# Side-chain changes in a nanobody against a U-box protein

The target is a eukaryotic U-box domain-containing protein.

Target sequence: EPPDDFFCPITTEVMSEPVMAADGQSYERSAIERWLATKSTSPLTGEALENTGLFPNYSLRRMIRQWQE

Starting nanobody, numbered sequentially rather than by an antibody scheme: EVQLVESGGGVVQPGGSLRLSCAASGFALSNAFSYWYRQAAGIERELIASITRRGTTKYVDSVKGRFTISRDNSENTMYLQMNSLRAEDTGLYYCTAVLFTEDSDGIFTLDDYWGQGTLVTVSS

Predicted starting complex, target first:
């Protein structure tokens, strides 16, 4: 069973394209992009995000893919 | 029809405790991000606690260690246990939910819901 860190807080499924938001949390890209289309808050805390930038989390993606092998 | 209904507010002495409830209908809270906000007179509404779909909880510093958010999926109800209450905790407490659903095309729909609020007064 996958570690809790591999699950997207929004979809509750293991991430395939993890991206990091300004709150320091990683999310499935498609899910957080939908959230940010109308909101500028953290899904985790509800607090305003400093920015809406998203950065690929390549280390997390690698760990997830290795776990799934 | 989607509704969130808060209850459990009241008057309490400093140091006392209250448990707020937020009963949801028309959707499952397990499918939503849920939050508690409060608003004191003359101040903007502030977020105080959150619970994710997976049950992860977060709190602002001013309530950390004193308030506990929880969810009972079988009763479709969210709670806020408030301990060690202080005068500055006085205000109108709202529960909110951001419901997201995935349609047959794989597209998320996001909807915001708010309760009417329940009043908490901390006074001697």
């Amino acid at each position: 069973e996958p570690p809790d860190d591999f699950f997207c807080p929004i979809t509750t499924e293991v991430m395939s394209e993890p991206v990091m938001a300004a709150d320091g949390q990683s999310y499935e890209r498609s899910a957080i992009e939908r959230w940010l289309a109308t909101k500028s808050t953290s899904p985790l805390t509800g607090e305003a995000l400093e920015n809406t930038g998203l950065f690929p989390n390549y280390s997390l993606r690698r760990m997830i893919r290795q776990w799934q092998e | 029809e989607v509704q969130l209904v808060e209850s459990g507010g009241g008057v309490v002495q400093p140091g006392g405790s209250l448990r707020l409830s937020c009963a949801a209908s028309g959707f499952a809270l397990s499918n939503a991000f849920s939050y508690w906000y409060r608003q004191a007179a003359g101040i903007e509404r502030e977020l105080i606690a959150s619970i994710t779909r997976r049950g992860t909880t977060k709190y602002v510093d001013s309530v950390k260690g004193r308030f506990t958010i929880s969810r009972d999926n079988s009763e479709n109800t969210m709670y806020l246990q408030m301990n060690s209450l202080r005068a500055e905790d006085t205000g109108l407490y709202y529960c909110t939910a951001v419901l997201f659903t995935e349609d047959s095309d794989g597209i998320f729909t996001l909807d915001d819901y708010w309760g009417q609020g329940t009043l908490v007064t901390v006074s001697s």

All structures and outcomes here are computed rather than measured, with each shift in binding reflecting how a structure prediction model scores that mutant's interface.

## CDR3 at the target helix, CDR2 at the neighboring loop

What does phenylalanine in place of Leu110, in the nanobody's CDR3, do to binding?

Prediction: The mutant ranks higher than the starting design. Leucine rests against the target's helical residues Arg34 and Trp35. Phenylalanine keeps those contacts and also reaches target Ile10, so its broad ring probably fills this spot more fully. Nearby, binder Phe100 gains contact with target Thr11, while binder Val98 loses touch with target Lys39. This mutant becomes the incumbent, the best design so far and the basis for further changes.

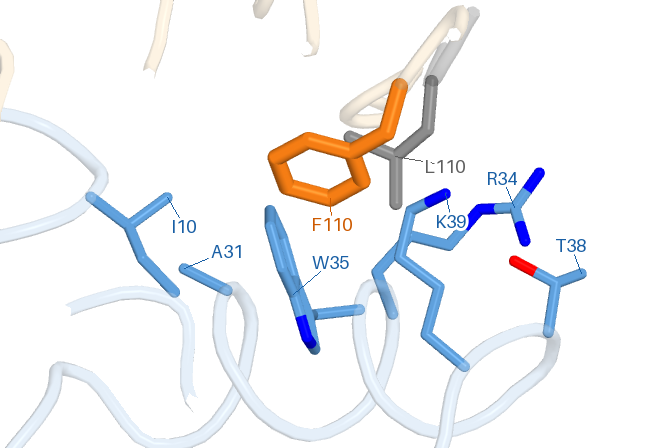
Phenylalanine (orange) in place of Leu110 (gray), with target residues in blue, including Ile10, Arg34 and Trp35. These views use one predicted model apiece and draw its polar contacts as dashes; only those that persist from model to model count as bonds in the text.

What about serine in place of the new Phe110?

Prediction: This is a far poorer predicted binder, and Phe110 stays. The model cannot place the nanobody reliably, so there are no new contacts to read. A small polar side chain presumably cannot cover target Ile10, Arg34 and Trp35 as the ring does.

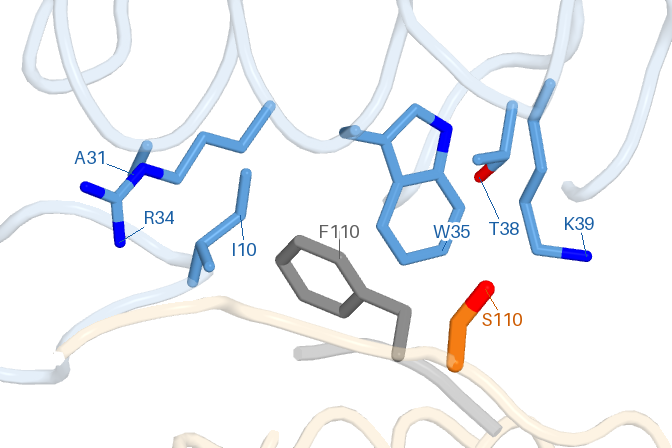
Serine in place of Phe110, shown with target Ile10, Arg34 and Trp35.

Over in CDR2, how does tyrosine in place of Arg53 fare?

Prediction: It ranks far lower, so the incumbent keeps Arg53. Arginine hydrogen-bonds to the backbone of target Ile10 and lies against target Thr12. Tyrosine preserves these interactions, adds hydrogen bonds to the backbone of target Pro9 and Thr11, and leans on target Pro9 and Ile10. Elsewhere, binder Lys58 loses contact with target Leu44. The contacts do not explain so large a drop, a reminder that extra hydrogen bonds need not improve a design.

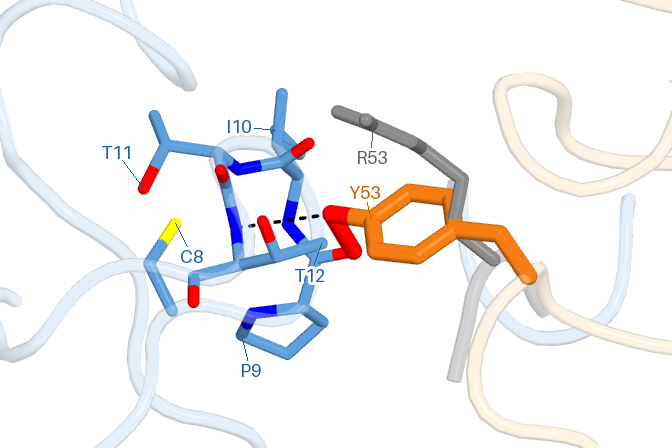
Tyrosine in place of Arg53, beside the target stretch from Cys8 to Thr12.

Back in CDR3, what happens with methionine in place of Phe110?

Prediction: The change is predicted to weaken binding greatly and is not kept. As with serine, no dependable bound arrangement emerges. Methionine is hydrophobic but flexible, which suggests that the surface formed by target Ile10, Arg34 and Trp35 is selective about shape as well as greasiness.

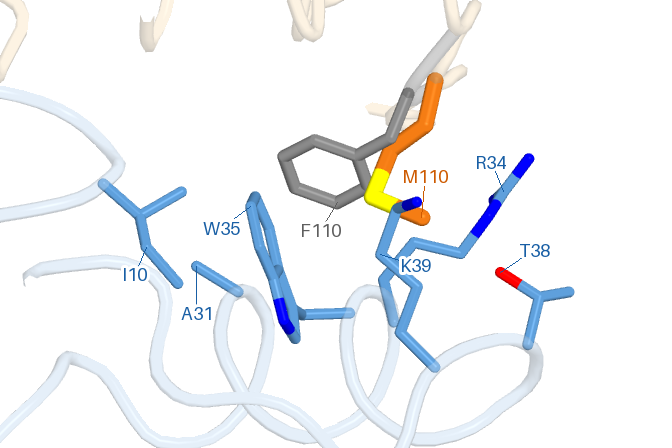
Methionine in place of Phe110, shown with target Ile10, Arg34 and Trp35.

In the same loop, where does glutamine in place of Val98 rank?

Prediction: Far lower than the incumbent, so Val98 remains. Valine sits against target Trp35, whereas the glutamine complex is too uncertain to interpret. A longer, polar side chain may fit poorly where a compact hydrocarbon meets the indole ring.

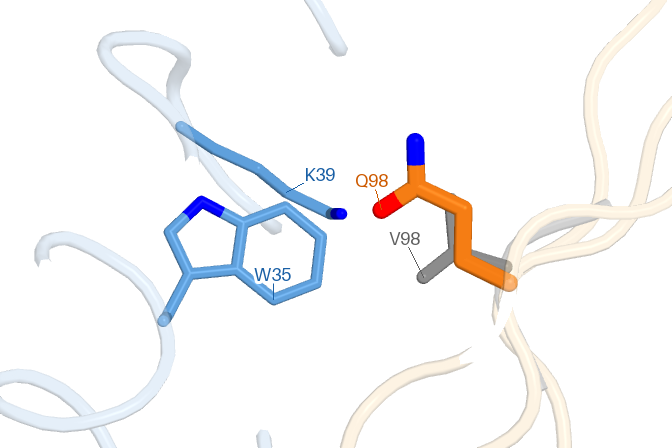
Glutamine in place of Val98, shown with target Trp35 and Lys39.

## Around target Arg34 and the Leu44 loop

What follows from histidine in place of Lys58 in CDR2, together with asparagine in place of Thr109 in CDR3?

Prediction: The pair outperforms the incumbent in silico, and both changes are carried forward. Lysine lies along target Leu44 and Thr45, while histidine meets target Thr45 and Glu47 and hydrogen-bonds to the latter. Threonine has no consistent partner, but asparagine forms a hydrogen bond with target Arg34. Either new polar interaction could help, and this mutant cannot separate them.

The surroundings also shift. Binder Ser50 gains a hydrogen bond to the backbone of target Thr45, and binder Val98 touches target Lys39 again. Binder Tyr35 loses its hydrogen bond to the backbone of target Pro43 and its contact with target Thr45.

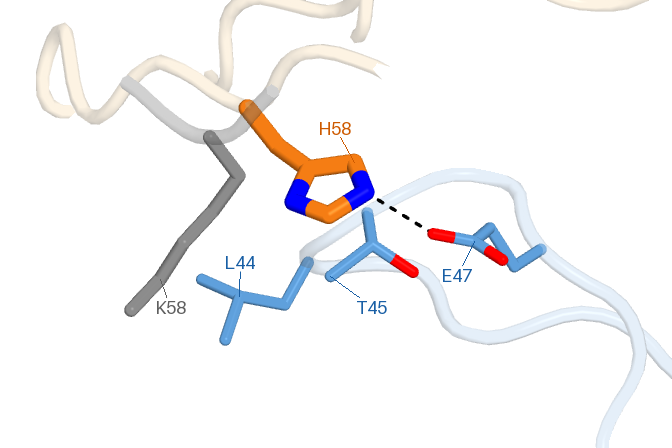
Histidine in place of Lys58, near target Leu44, Thr45 and Glu47.

How does the design respond to tyrosine in place of Phe108 in CDR3?

Prediction: It ranks about the same, and Phe108 stays. Either ring nestles against target Thr11, Ser30, Ala31 and Arg34, and the residue's backbone hydrogen bond to target Arg34 persists. The added hydroxyl appears to be tolerated without finding a partner.

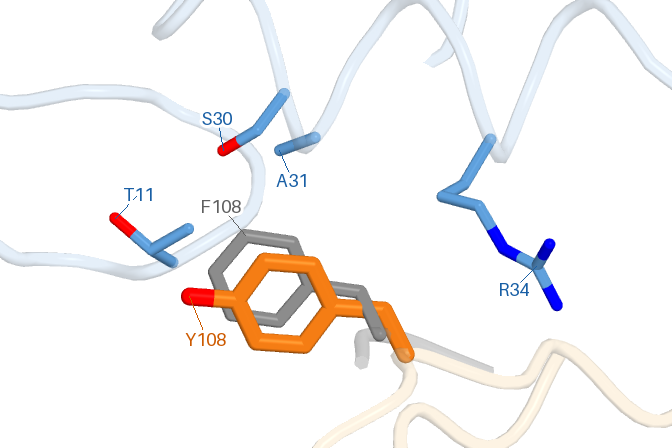
Tyrosine in place of Phe108, among target Thr11, Ser30, Ala31 and Arg34.

What is the effect of serine in place of Thr52, which removes a methyl group from CDR2?

Prediction: The mutant is superior by the score and becomes the incumbent. Threonine presses against target Leu44, which serine only grazes. Meanwhile, binder Tyr35 recovers its hydrogen bond to the backbone of target Pro43 and its contact with target Thr45. Less bulk at this position may let the neighboring residues settle better against the target loop.

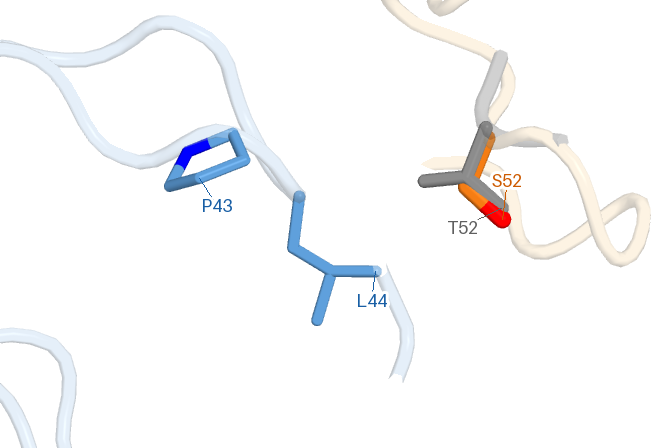
Serine in place of Thr52, next to target Pro43 and Leu44.

## The salt bridges and the CDR3 contact surface

How does the nanobody do with serine in place of Arg54 in CDR2 and tyrosine in place of Phe100 in CDR3?

Prediction: It underperforms in silico, and neither change is kept. Arginine forms a salt bridge with target Asp4 and rests on target Phe7 and Thr12, while serine makes no lasting contact. Tyrosine meets target Ile10 and Thr11 just as phenylalanine does. Binder Arg53 gains a hydrogen bond to the backbone of target Thr11, and binder Tyr35 slips off target Thr45. Losing the arginine is a plausible cause, but neither change is tested alone.

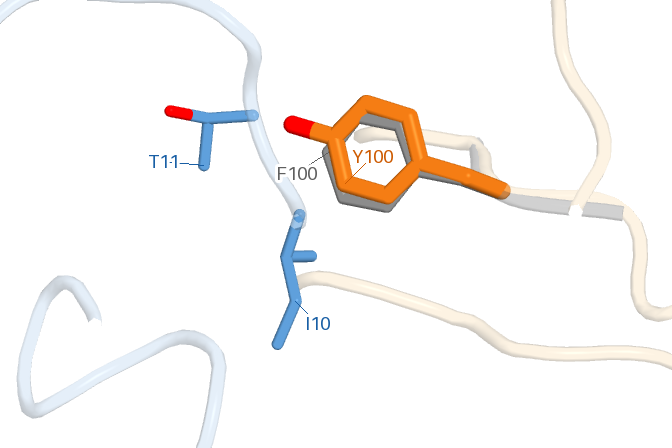
Tyrosine in place of Phe100, beside target Ile10 and Thr11.

With Ser52 now in the binder, what comes of tyrosine in place of Phe108?

Prediction: The mutant is roughly level with the incumbent, which keeps Phe108. Contacts with target Thr11, Ser30, Ala31 and Arg34 are unchanged, including the backbone hydrogen bond. The hydroxyl looks neutral in this background too.

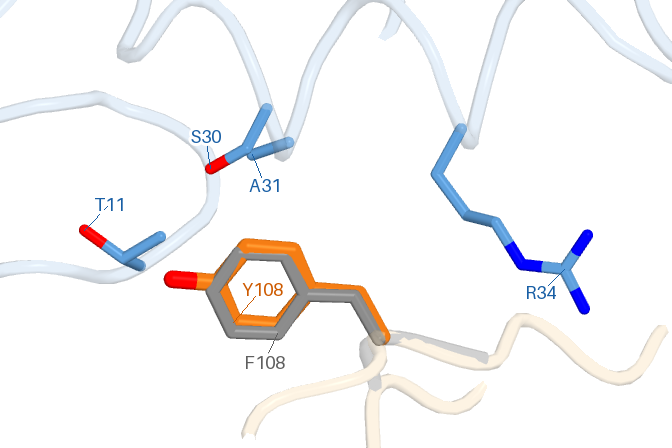
Tyrosine in place of Phe108, with target Thr11, Ser30, Ala31 and Arg34 around it.

What if CDR3 carries methionine in place of Val98?

Prediction: The mutant is far inferior by the score and is set aside. Methionine touches target Trp35 and Lys39, as valine does. However, binder Phe33 loses contact with target Trp35, and the salt bridge from binder Asp112 to target Lys39 disappears. Together with the glutamine result, this suggests that a longer side chain crowds the site, whether or not it is polar.

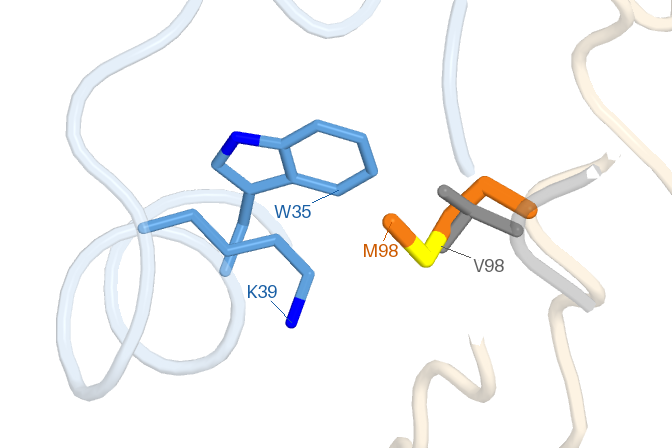
Methionine in place of Val98, beside target Trp35 and Lys39.

And valine in place of Phe100, a little farther along CDR3?

Prediction: This change is predicted to strengthen binding greatly, giving a new incumbent. The ring lies against target Ile10 and Thr11, whereas valine only brushes Ile10. Elsewhere, binder Phe33 reaches target Leu44, and binder Ile107 meets target Arg34.

There are apparent costs. Binder Glu102 comes close to the like-charged target Glu13, and binder Ser50 loses its hydrogen bond to the backbone of target Thr45. Binder Val98 and Phe108 also part from target Lys39 and Ser30, respectively. Removing the ring may let CDR3 sit more comfortably, though the contacts alone do not account for the size of the gain.

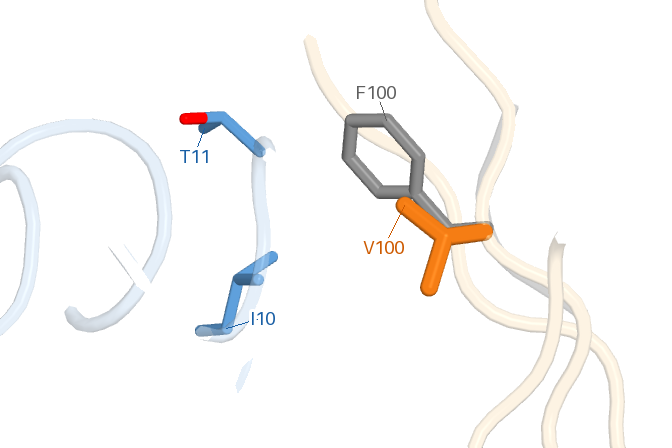
Valine in place of Phe100, near target Ile10 and Thr11.

What does a charge reversal in CDR3 do, with arginine in place of Asp112?

Prediction: It makes a poorer predicted binder, so Asp112 is retained. Aspartate pairs with the positive charge of target Lys39, while arginine finds no stable partner. The backbone of binder Phe110 gains a hydrogen bond to that lysine, and binder Glu102 is no longer close to target Glu13, but these shifts apparently do not repay the lost salt bridge.

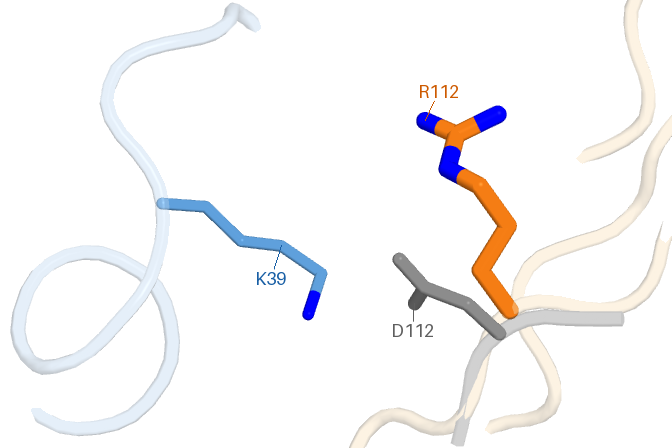
Arginine in place of Asp112, shown with target Lys39.

## CDR1 and CDR2 at target Pro43 and Leu44

What results from arginine in place of Phe33 in CDR1, along with threonine in place of Ser50 in CDR2?

Prediction: The mutant underperforms in silico by a wide margin, and the incumbent stands. Phenylalanine spans a nonpolar patch of target Pro9, Ile10, Trp35, Pro43 and Leu44. Arginine hydrogen-bonds to the backbone of target Pro9, Pro43 and Leu44 but gives up the snug fit against Pro9 and Ile10. Threonine keeps serine's hydrogen bond to the backbone of target Leu44 and its contact with target Thr45.

In addition, binder Tyr35 loses its hold on target Pro43 and Thr45, and binder His58 leaves target Glu47. Placing a charge in a nonpolar patch is probably costly, although threonine may share the blame.

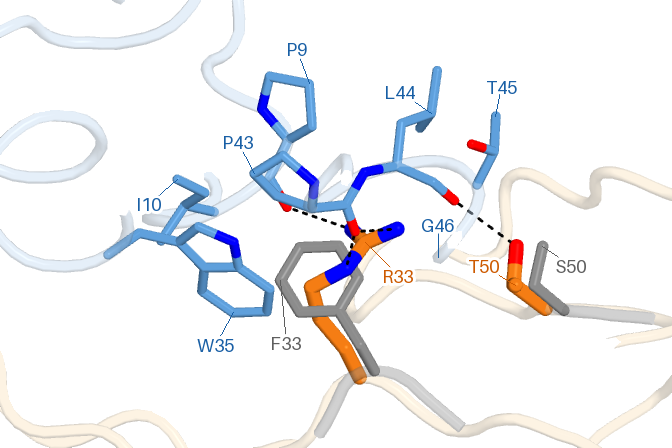
Arginine in place of Phe33 and threonine in place of Ser50, with target Pro9, Ile10, Trp35 and Pro43 to Gly46.

How does phenylalanine in place of Ser50 compare with the incumbent?

Prediction: It ranks much lower, and Ser50 stays. The ring lies against target Pro43, Leu44 and Thr45 but cannot supply serine's hydrogen bond to the Leu44 backbone. Binder Phe33 loses target Pro9 and Leu44, and binder Tyr35 loses its bond to the backbone of target Pro43. The bulk seems to pry apart a closely fitted region.

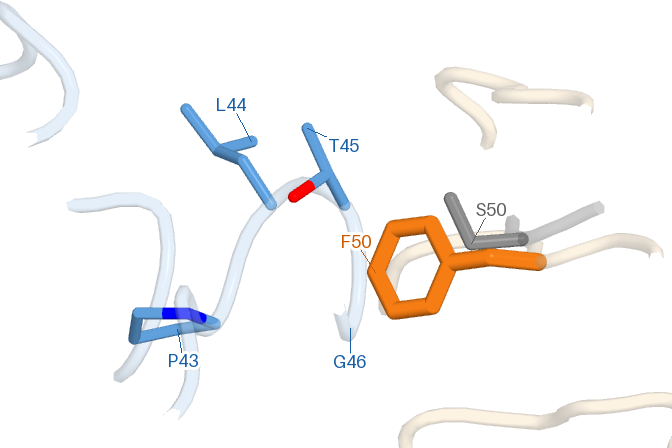
Phenylalanine in place of Ser50, beside target Pro43, Leu44, Thr45 and Gly46.

## The CDR3 rings beside target Ala31 and Arg34

What does tyrosine in place of Phe110 bring?

Prediction: Binding is expected to be essentially unchanged, and Phe110 remains. Tyrosine preserves the contacts with target Ile10, Arg34 and Trp35 and adds a hydrogen bond to the backbone of target Ala31, while binder His58 loses contact with target Glu47. Set beside leucine, serine and methionine, this points to the aromatic ring as the feature that matters.

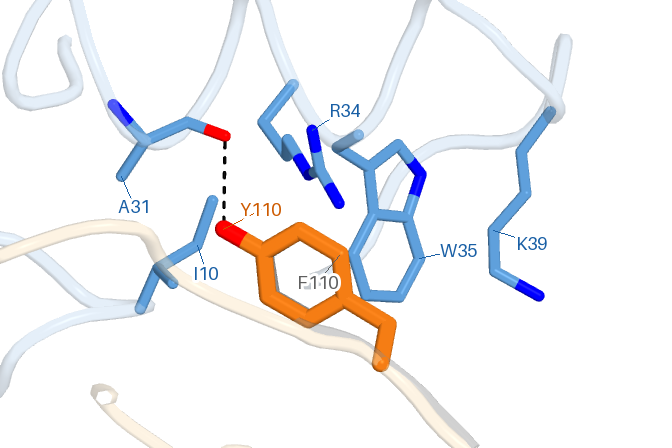
Tyrosine in place of Phe110, among target Ile10, Ala31, Arg34 and Trp35.

Where does a larger ring rank, with tryptophan in place of Phe108?

Prediction: About even with the incumbent, so it is not adopted. Tryptophan retains the contacts with target Thr11 and Ala31 and the backbone hydrogen bond to target Arg34, and it also leans on that arginine. Binder Val100 settles against target Ile10, while binder His58 parts from target Glu47. The site seems to have room for extra bulk without rewarding it.

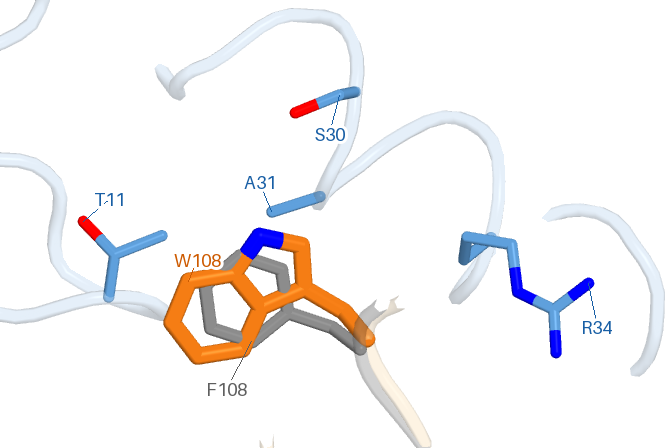
Tryptophan in place of Phe108, near target Thr11, Ser30, Ala31 and Arg34.

What happens with tyrosine in place of Phe108 and serine in place of the adjacent Asn109?

Prediction: The mutant performs comparably in silico, and neither change is carried forward. Tyrosine reproduces phenylalanine's interactions with target Thr11, Ala31 and Arg34. Serine hardly reaches target Arg34, to which asparagine hydrogen-bonds. That bond therefore looks dispensable, at least in this combination.

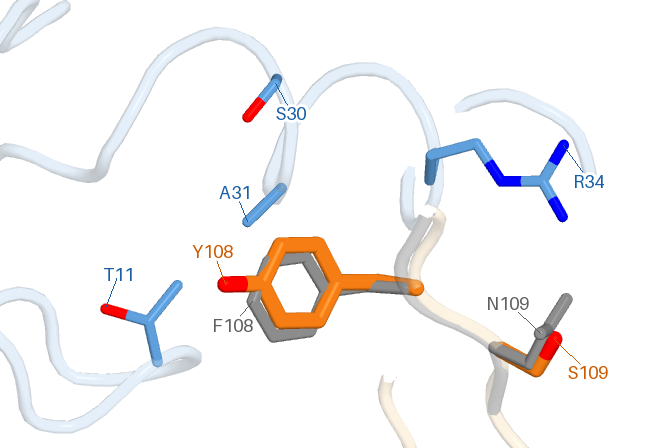
Tyrosine in place of Phe108 and serine in place of Asn109, with target Thr11, Ser30, Ala31 and Arg34.

## The whole interface

The best design overall has serine in place of Thr52, histidine in place of Lys58, valine in place of Phe100, asparagine in place of Thr109 and phenylalanine in place of Leu110. It ranks far higher than the start, and its interface is predicted with confidence.

Final sequence: EVQLVESGGGVVQPGGSLRLSCAASGFALSNAFSYWYRQAAGIERELIASISRRGTTHYVDSVKGRFTISRDNSENTMYLQMNSLRAEDTGLYYCTAVLVTEDSDGIFNFDDYWGQGTLVTVSS

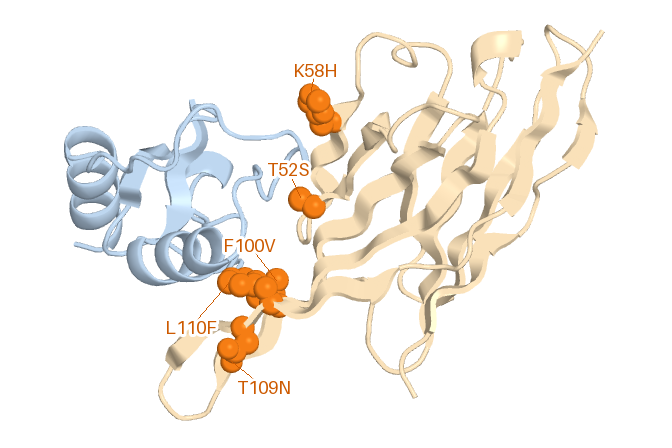
The final complex, with the target in pale blue, the nanobody in pale orange and the side chains that differ from the start as orange spheres.

So what does this target want from a binder? The predictions favor aromatic rings over the patch around target Ile10 and Trp35: phenylalanine or tyrosine at binder position 110, and probably phenylalanine at 33. At binder position 108, phenylalanine, tyrosine and tryptophan serve about equally.

Around those rings, the predictions favor small side chains on the binder, with valine at 98 and 100 and serine at 50 and 52. Binder Ser50 and Tyr35 hydrogen-bond to the backbone of the target's Leu44 loop. The favored charges are binder Asp112 opposite target Lys39, and binder Arg53 against the backbone of target Ile10. Binder Arg54, facing target Asp4, and binder His58 and Asn109 have support only from paired changes.

The modelled choices to avoid in the binder are serine or methionine at 110, longer side chains at 98, a ring at 50, 53 or 100, and a positive charge at 112 or, less certainly, at 33. A side chain that leaves room for its neighbors can rank higher here than one that touches more of the target itself.